# Fitting a minibinder to a PIN domain protein

How do you grip a surface that is part grease, part charge and part bare backbone? Our target, a PIN domain-containing protein from Micrococcales, presents all three: nonpolar side chains to cover, charged ones to accommodate, and peptide groups available for hydrogen bonding.

The target: MHCIANCKLPSEVAVDTSFVIAALNQGEPHHQEAADFMTRLVDGQSLLIHNRLMEIEFVEVAFKLAVKERHGSKGWPAKRSDGRVRRRAGRLTSDMLSSWKEIKSTTPNLQIELAEVADEVPGIMRKWGLASYDAVHAASAIYGAGGSLVTFDAGFGSVPEKDLQVYIERSRVRSCRIRRGGRLNGP

The starting binder, 67 residues long: MLEFSTKDFFLQEISLEAFDRLSDNFKKKEIITYEGIEFYYRVNSDGDLQLIFLYDGEAYYLQPKKQ

Predicted structure:
């Protein structure tokens, strides 16, 4: 795995929802690391590979946030159908899409059509044990970014480096962890 | 020499593996030749024109900037 705090900047990389949300939302864990790396990608004009699944996942995150705001953590998922939750989720989704559109306007980006990778997804799931949404992001990275993927989901660790080059927050990379009272002490 | 204004275009080197997969899957295989360079292109679901090409042994992605 590659540490986004200390890696060579990739010239092309697929982005998933966990990374983009963390970069856009100050309240997210690891926001600063994600925002800093997004800034490096934009300044370096790295080609961002993405797909329509990320926009679907924005909606799911928006619902989780809206339920948490109104009903606390205990309300998920039971309260997702509440009318006020649905209206709030709609506004949060629009905000995320607008912020993502702004990033896309400043950096080269290539949207992978889901149909272009759909045939590969079941095999990726079986070969590496990835969840369906993760396998779509892995397929997009392999198809459009030479296998490079920035994500904050640790589930990609089962994929060999030669097939998927994972860029992730420093707490997941032994050589990059911050120590207590120093540089190297992470989970 | 092929010249692209950075004011009007994103231009970025991509891996040869990415080029091979993208060019194979451009459904129509629409090609434009300019100064001996073959450009593969498509319009994505957002209406953006996207082009890829090989030049001097390297692969590139080209995209017009939106105004």
């Amino acid at each position: 795995m590659h540490c986004i705090a200390n890696c060579k900047l990739p010239s092309e990389v697929a982005v998933d929802t966990s990374f983009v949300i963390a970069a856009l939302n100050q309240g997210e864990p690891h926001h600063q690391e994600a925002a800093d790396f997004m800034t490096r990608l934009v300044d370096g004009q790295s080609l961002l590979i993405h797909n329509r699944l990320m926009e679907i996942e924005f909606v799911e995150v928006a619902f989780k946030l809206a339920v948490k705001e109104r009903h606390g953590s205990k309300g998920w998922p039971a309260k997702r159908s509440d009318g006020r939750v649905r209206r709030r989720a709609g506004r949060l989704t629009s905000d995320m899409l607008s912020s993502w559109k702004e990033i896309k306007s400043t950096t080269p980006n290539l949207q992978i059509e889901l149909a272009e990778v759909a045939d590969e997804v079941p095999g990726i799931m079986r070969k590496w044990g990835l969840a369906s949404y993760d396998a779509v992001h892995a397929a997009s990275a392999i198809y459009g970014a030479g296998g490079s993927l920035v994500t904050f989901d640790a589930g990609f660790g089962s994929v060999p480096e030669k097939d998927l080059q994972v860029y992730i927050e420093r707490s997941r990379v032994r050589s990059c962890r911050i120590r207590r009272g120093g540089r190297l002490n992470g989970p | 020499m092929l010249e692209f204004s950075t004011k009007d275009f994103f231009l970025q080197e991509i891996s040869l593996e990415a080029f091979d997969r993208l060019s194979d899957n451009f459904k129509k295989k629409e090609i434009i030749t300019y100064e001996g360079i073959e450009f593969y292109y498509r319009v994505n679901s957002d209406g953006d024109l996207q082009l890829i090409f090989l030049y001097d042994g390297e692969a590139y992605y080209l995209q017009p900037k939106k105004q």

Every structure here is a computed model, and every binding outcome a prediction drawn from such models, not a measurement. Each round changes the parent, meaning the best design so far.

## Gln12→Val

We begin in the binder's second strand, where Gln12→Val is predicted to be beneficial. Glutamine only grazes the target, whereas valine packs against target Pro108. A compact, nonpolar side chain plausibly suits both the strand and that proline ring. Valine stays.

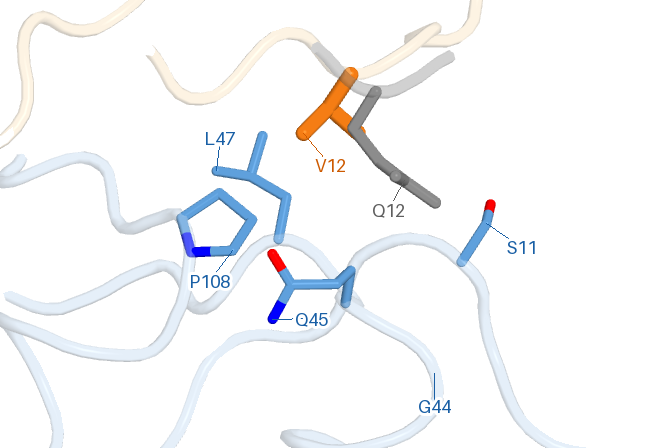
Gln12→Val near target Gln45, Leu47 and Pro108, with the old side chain gray, the new one orange and target residues blue. The close-ups each come from a single predicted structure, whose polar contacts are dashed; the discussion ignores those that don't recur across predictions.

## Phe26→Tyr

In a binder loop, Phe26→Tyr is predicted to be neutral. Phenylalanine brushes target Glu116 and Tyr143, and tyrosine brushes Leu110. Neither ring engages much, so we keep the parent.

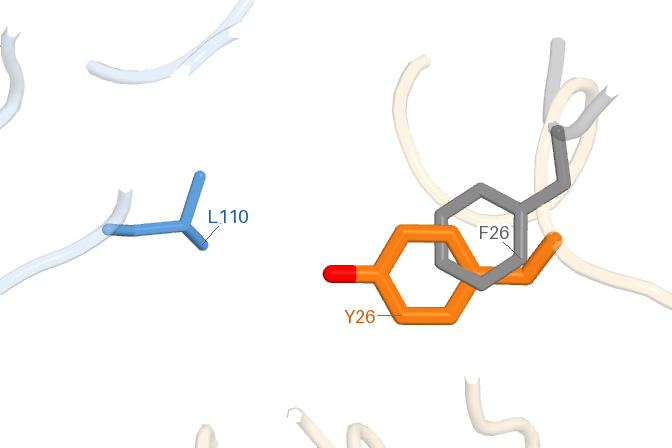
Phe26→Tyr beside target Leu110, with the old binder superimposed on the new pose.

## Phe10→Tyr and Asn25→Ile

Together, Phe10→Tyr and Asn25→Ile are predicted to stabilize the complex. The strand's ring at position 10 stays on target Thr107 and Pro108, trading Thr106 for Gln45. In the binder's helix, isoleucine keeps asparagine's contact with target Tyr143 and also reaches Glu116. Extra nonpolar packing may help, though this round cannot separate the changes. Both carry forward.

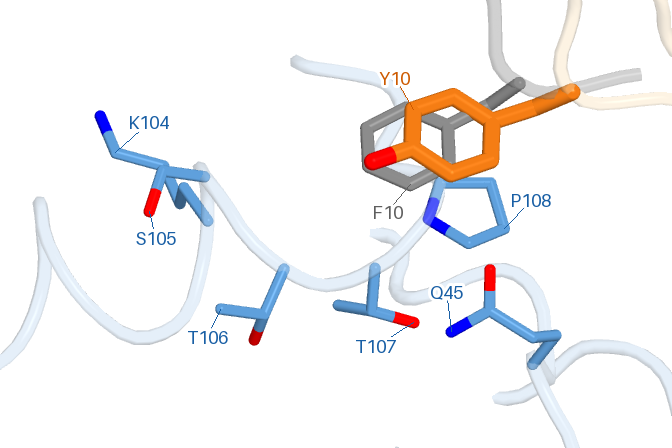
Phe10→Tyr alongside target Gln45, Thr106, Thr107 and Pro108.

## Val12→Glu and Tyr61→Ile

With Val12→Glu and Tyr61→Ile, we expect a far weaker binder. The variant cannot be placed reliably, so we can only consider what the parent had. Val12 covers target Pro108, while Tyr61, in the sixth strand, packs against Leu47 and Leu110 and hydrogen-bonds to the Asn109 backbone. Putting charge on a nonpolar patch could be costly, as could losing the phenol. The parent stands.

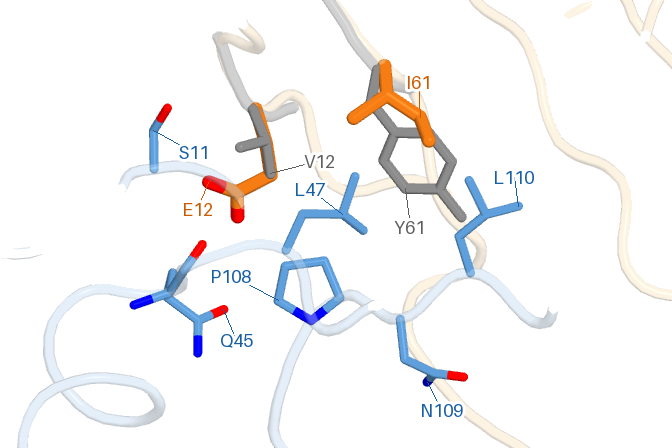
Val12→Glu and Tyr61→Ile near target Leu47, Pro108, Asn109 and Leu110, with the variant superimposed on the parent's pose.

## Ala18→Phe, Phe26→Trp and Val43→Lys

The design with Ala18→Phe, Phe26→Trp and Val43→Lys is predicted to bind more tightly. Alanine hardly reaches the target from the helix, but phenylalanine settles among Glu12, Leu47, Ile49, Leu110, Ala145 and Gly146. Position 26 goes from packing on target Leu110 to skimming it, and strand position 43 has no lasting contact either way. Filling that largely nonpolar space is the likeliest benefit, even as binder Ser15 loses its hydrogen bonds to Glu12. We adopt all three.

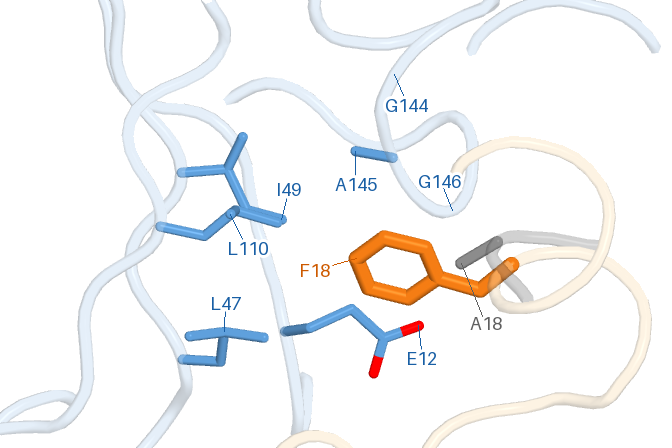
Ala18→Phe among target Glu12, Leu47, Ile49, Leu110, Ala145 and Gly146.

## Phe18→Ala and Leu22→Phe

The helix changes Phe18→Ala and Leu22→Phe are predicted to be deleterious. Alanine gives up the ring's broad packing, merely grazing target Glu12. Phenylalanine at 22 keeps leucine's contact with Leu110 and adds Gly144, but bulk one turn away apparently cannot compensate. We keep neither.

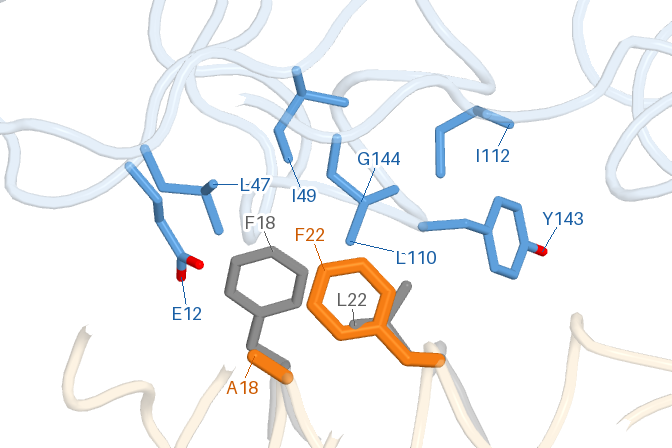
Phe18→Ala and Leu22→Phe near target Glu12, Leu47, Ile49, Leu110 and Gly144.

## Glu13→Arg

Reversing a charge in the second strand, Glu13→Arg is predicted to stabilize the complex. Neither side chain holds a steady target contact, so there is no direct explanation. Elsewhere, binder Leu2 gains packing on target Gln45, Phe18 on Gly144 and Tyr61 on Asn109, hinting at an indirect effect. This becomes the parent.

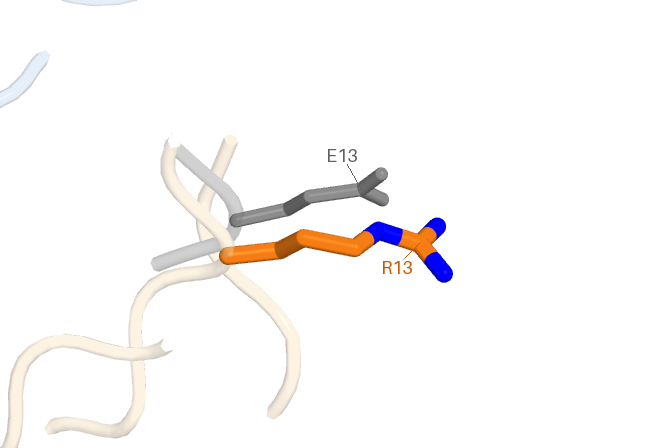
Glu13→Arg, with no target residue near enough to draw.

## Arg21→Lys and Asp46→Lys

Combining Arg21→Lys with Asp46→Lys gives a design predicted to bind far more weakly. In the helix, lysine preserves arginine's hydrogen bond to the target's Ile142 backbone and its packing on Tyr143. In the loop, Asp46's salt bridge to target Arg52 gives way to like charges side by side. Lys46 does pair with Glu55, but repulsion from Arg52 is the leading suspect. The parent remains.

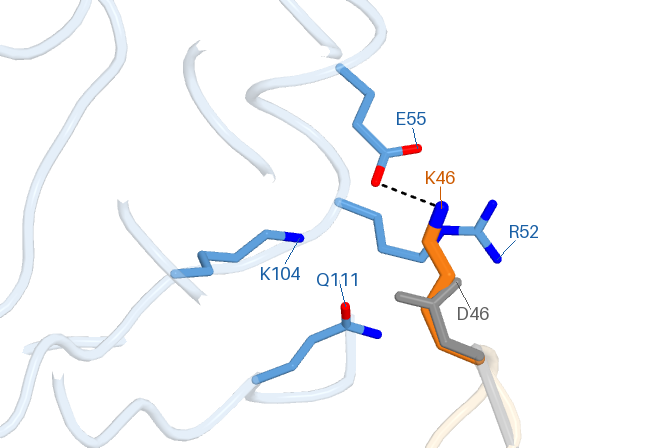
Asp46→Lys near target Arg52, Glu55, Lys104 and Gln111.

## Arg21→Ile

On its own, Arg21→Ile is predicted to destabilize the complex severely. Isoleucine still packs on target Tyr143, but cannot donate arginine's hydrogen bond to the Ile142 backbone. A long, polar reach seems important here, and arginine stays.

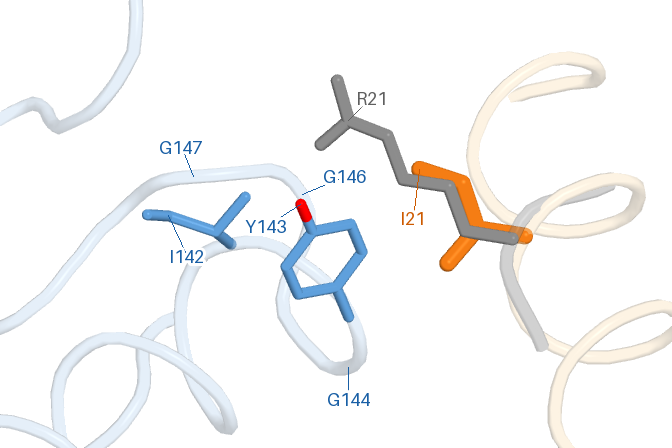
Arg21→Ile beside target Ile142, Tyr143 and Gly144.

## Tyr10→Phe

The reversion Tyr10→Phe is predicted to be neutral. Both rings cover target Thr107 and Pro108, and phenylalanine adds Thr106. The hydroxyl seems dispensable, which suggests that isoleucine at 25 supplied the earlier joint gain. We retain tyrosine.

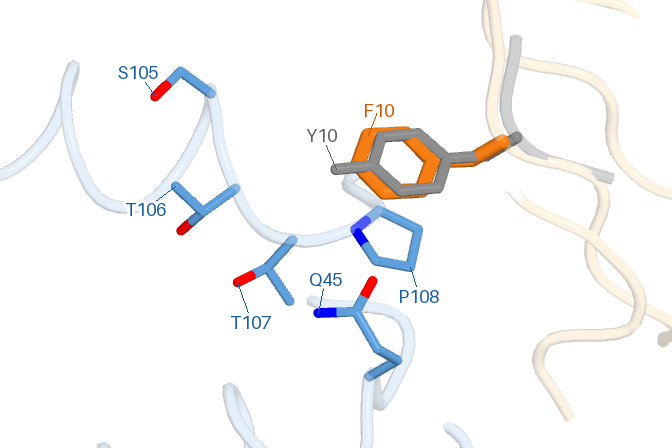
Tyr10→Phe against target Thr106, Thr107 and Pro108.

## Tyr10→Thr, Ile25→Met and Asp46→Gly

Tyr10→Thr, Ile25→Met and Asp46→Gly are expected to make a much weaker binder. Threonine keeps target Pro108 but loses Thr107, and glycine forfeits the Arg52 salt bridge. Methionine retains isoleucine's contacts with Ile112, Glu116 and Tyr143 and adds Gly144. The lost ring and lost charge are plausible causes, though we cannot apportion blame. None carries forward.

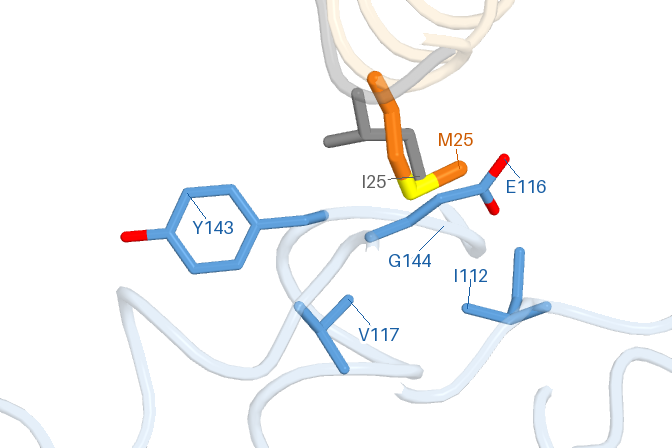
Ile25→Met near target Ile112, Glu116, Tyr143 and Gly144.

## Val12→Tyr and Arg42→Leu

The pair Val12→Tyr and Arg42→Leu is predicted to bind more weakly. Tyrosine keeps valine's packing on target Leu47 and Pro108 and adds a hydrogen bond to the Leu47 backbone. In the fourth strand, however, leucine loses arginine's salt bridge to Glu116 and hydrogen bond to the Gln111 backbone. Binder Ser45 also lets go of Arg52 and Glu113. These polar losses probably dominate, and the parent stands.

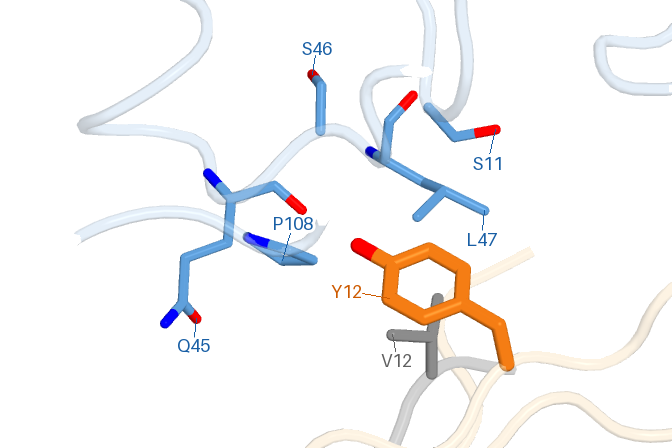
Val12→Tyr beside target Leu47 and Pro108.

## Gln63→His

In the sixth strand, Gln63→His is predicted to be deleterious. Histidine keeps the hydrogen bond to the target's Asn109 backbone and even adds packing on that residue, so the contacts leave this result unexplained. Glutamine stays.

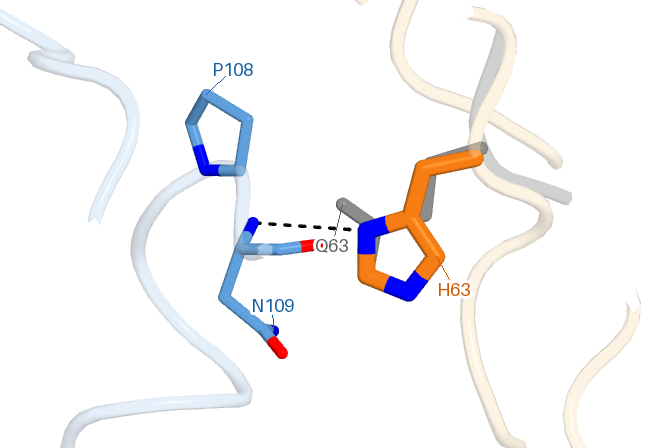
Gln63→His next to target Pro108 and Asn109.

## Phe18→Met and Arg42→Lys

With Phe18→Met and Arg42→Lys, the design is predicted to bind more tightly. Methionine holds target Glu12 and Gly144 while releasing Leu47 and Ala145. Lysine gives up arginine's bond to the Gln111 backbone but pairs with Glu113 as well as Glu116. Binder Asp46 also gains a salt bridge to Lys104. Better charge pairing may account for the gain, though neither change is tested alone. Both carry forward.

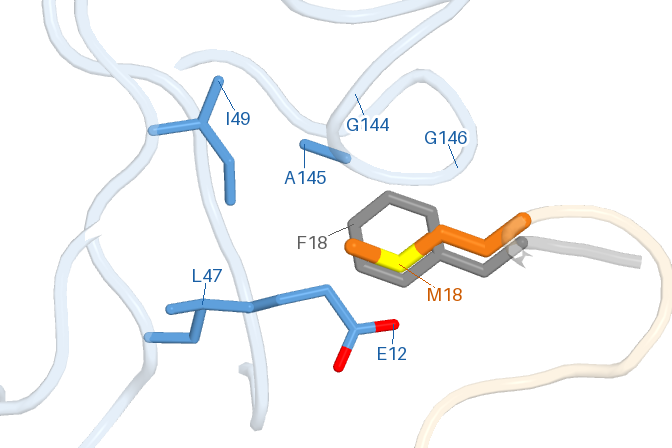
Phe18→Met near target Glu12, Leu47, Gly144 and Ala145.

## Leu2→Ala and Gln63→Met

Leu2→Ala with Gln63→Met is predicted to destabilize the complex. In the first strand, alanine trades leucine's packing on target Gln45 for a backbone-to-backbone hydrogen bond. Methionine packs on Pro108 and Asn109 but loses glutamine's bond to the Asn109 backbone. Either trade could be responsible, and we keep the parent.

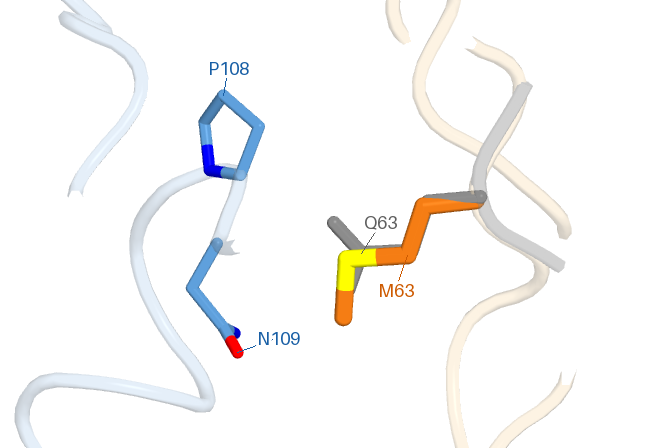
Gln63→Met next to target Pro108 and Asn109.

## What this target wants

The best design is the one that introduces Met18 and Lys42. It has a confidently modeled interface and is predicted to bind far more tightly than the start.

Its sequence: MLEFSTKDFYLVRISLEMFDRLSDIWKKKEIITYEGIEFYYKKNSDGDLQLIFLYDGEAYYLQPKKQ

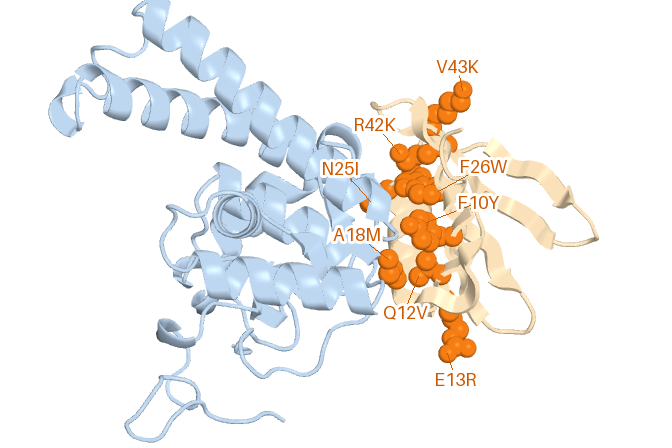
The final complex, with the target pale blue, the binder pale orange and side chains that differ from the start as orange spheres.

The predictions favor nonpolar cover from the binder's strands: an aromatic ring at 10 over target Thr107 and Pro108, valine at 12 on Leu47 and Pro108, and, less certainly, tyrosine at 61 across Leu47 and Leu110. From the helix, they favor methionine or phenylalanine at 18 near target Gly144, and isoleucine at 25 against Ile112 and Tyr143.

Around that packing, they favor specific polar partners: binder Arg21 for the target's Ile142 backbone, Gln63 for the Asn109 backbone, a positive charge at 42 for Glu113 and Glu116, and aspartate at 46 for Arg52 and Lys104. Arginine is also preferred to glutamate at 13, for unclear reasons.

The clearest things to avoid are isoleucine at 21 and histidine at 63. Combined changes also argue against shrinking 10 or 18 to a small residue, placing an acid at 12, and removing the matched charge at 42 or 46. On this modeled surface, an extra contact does not by itself make a better design.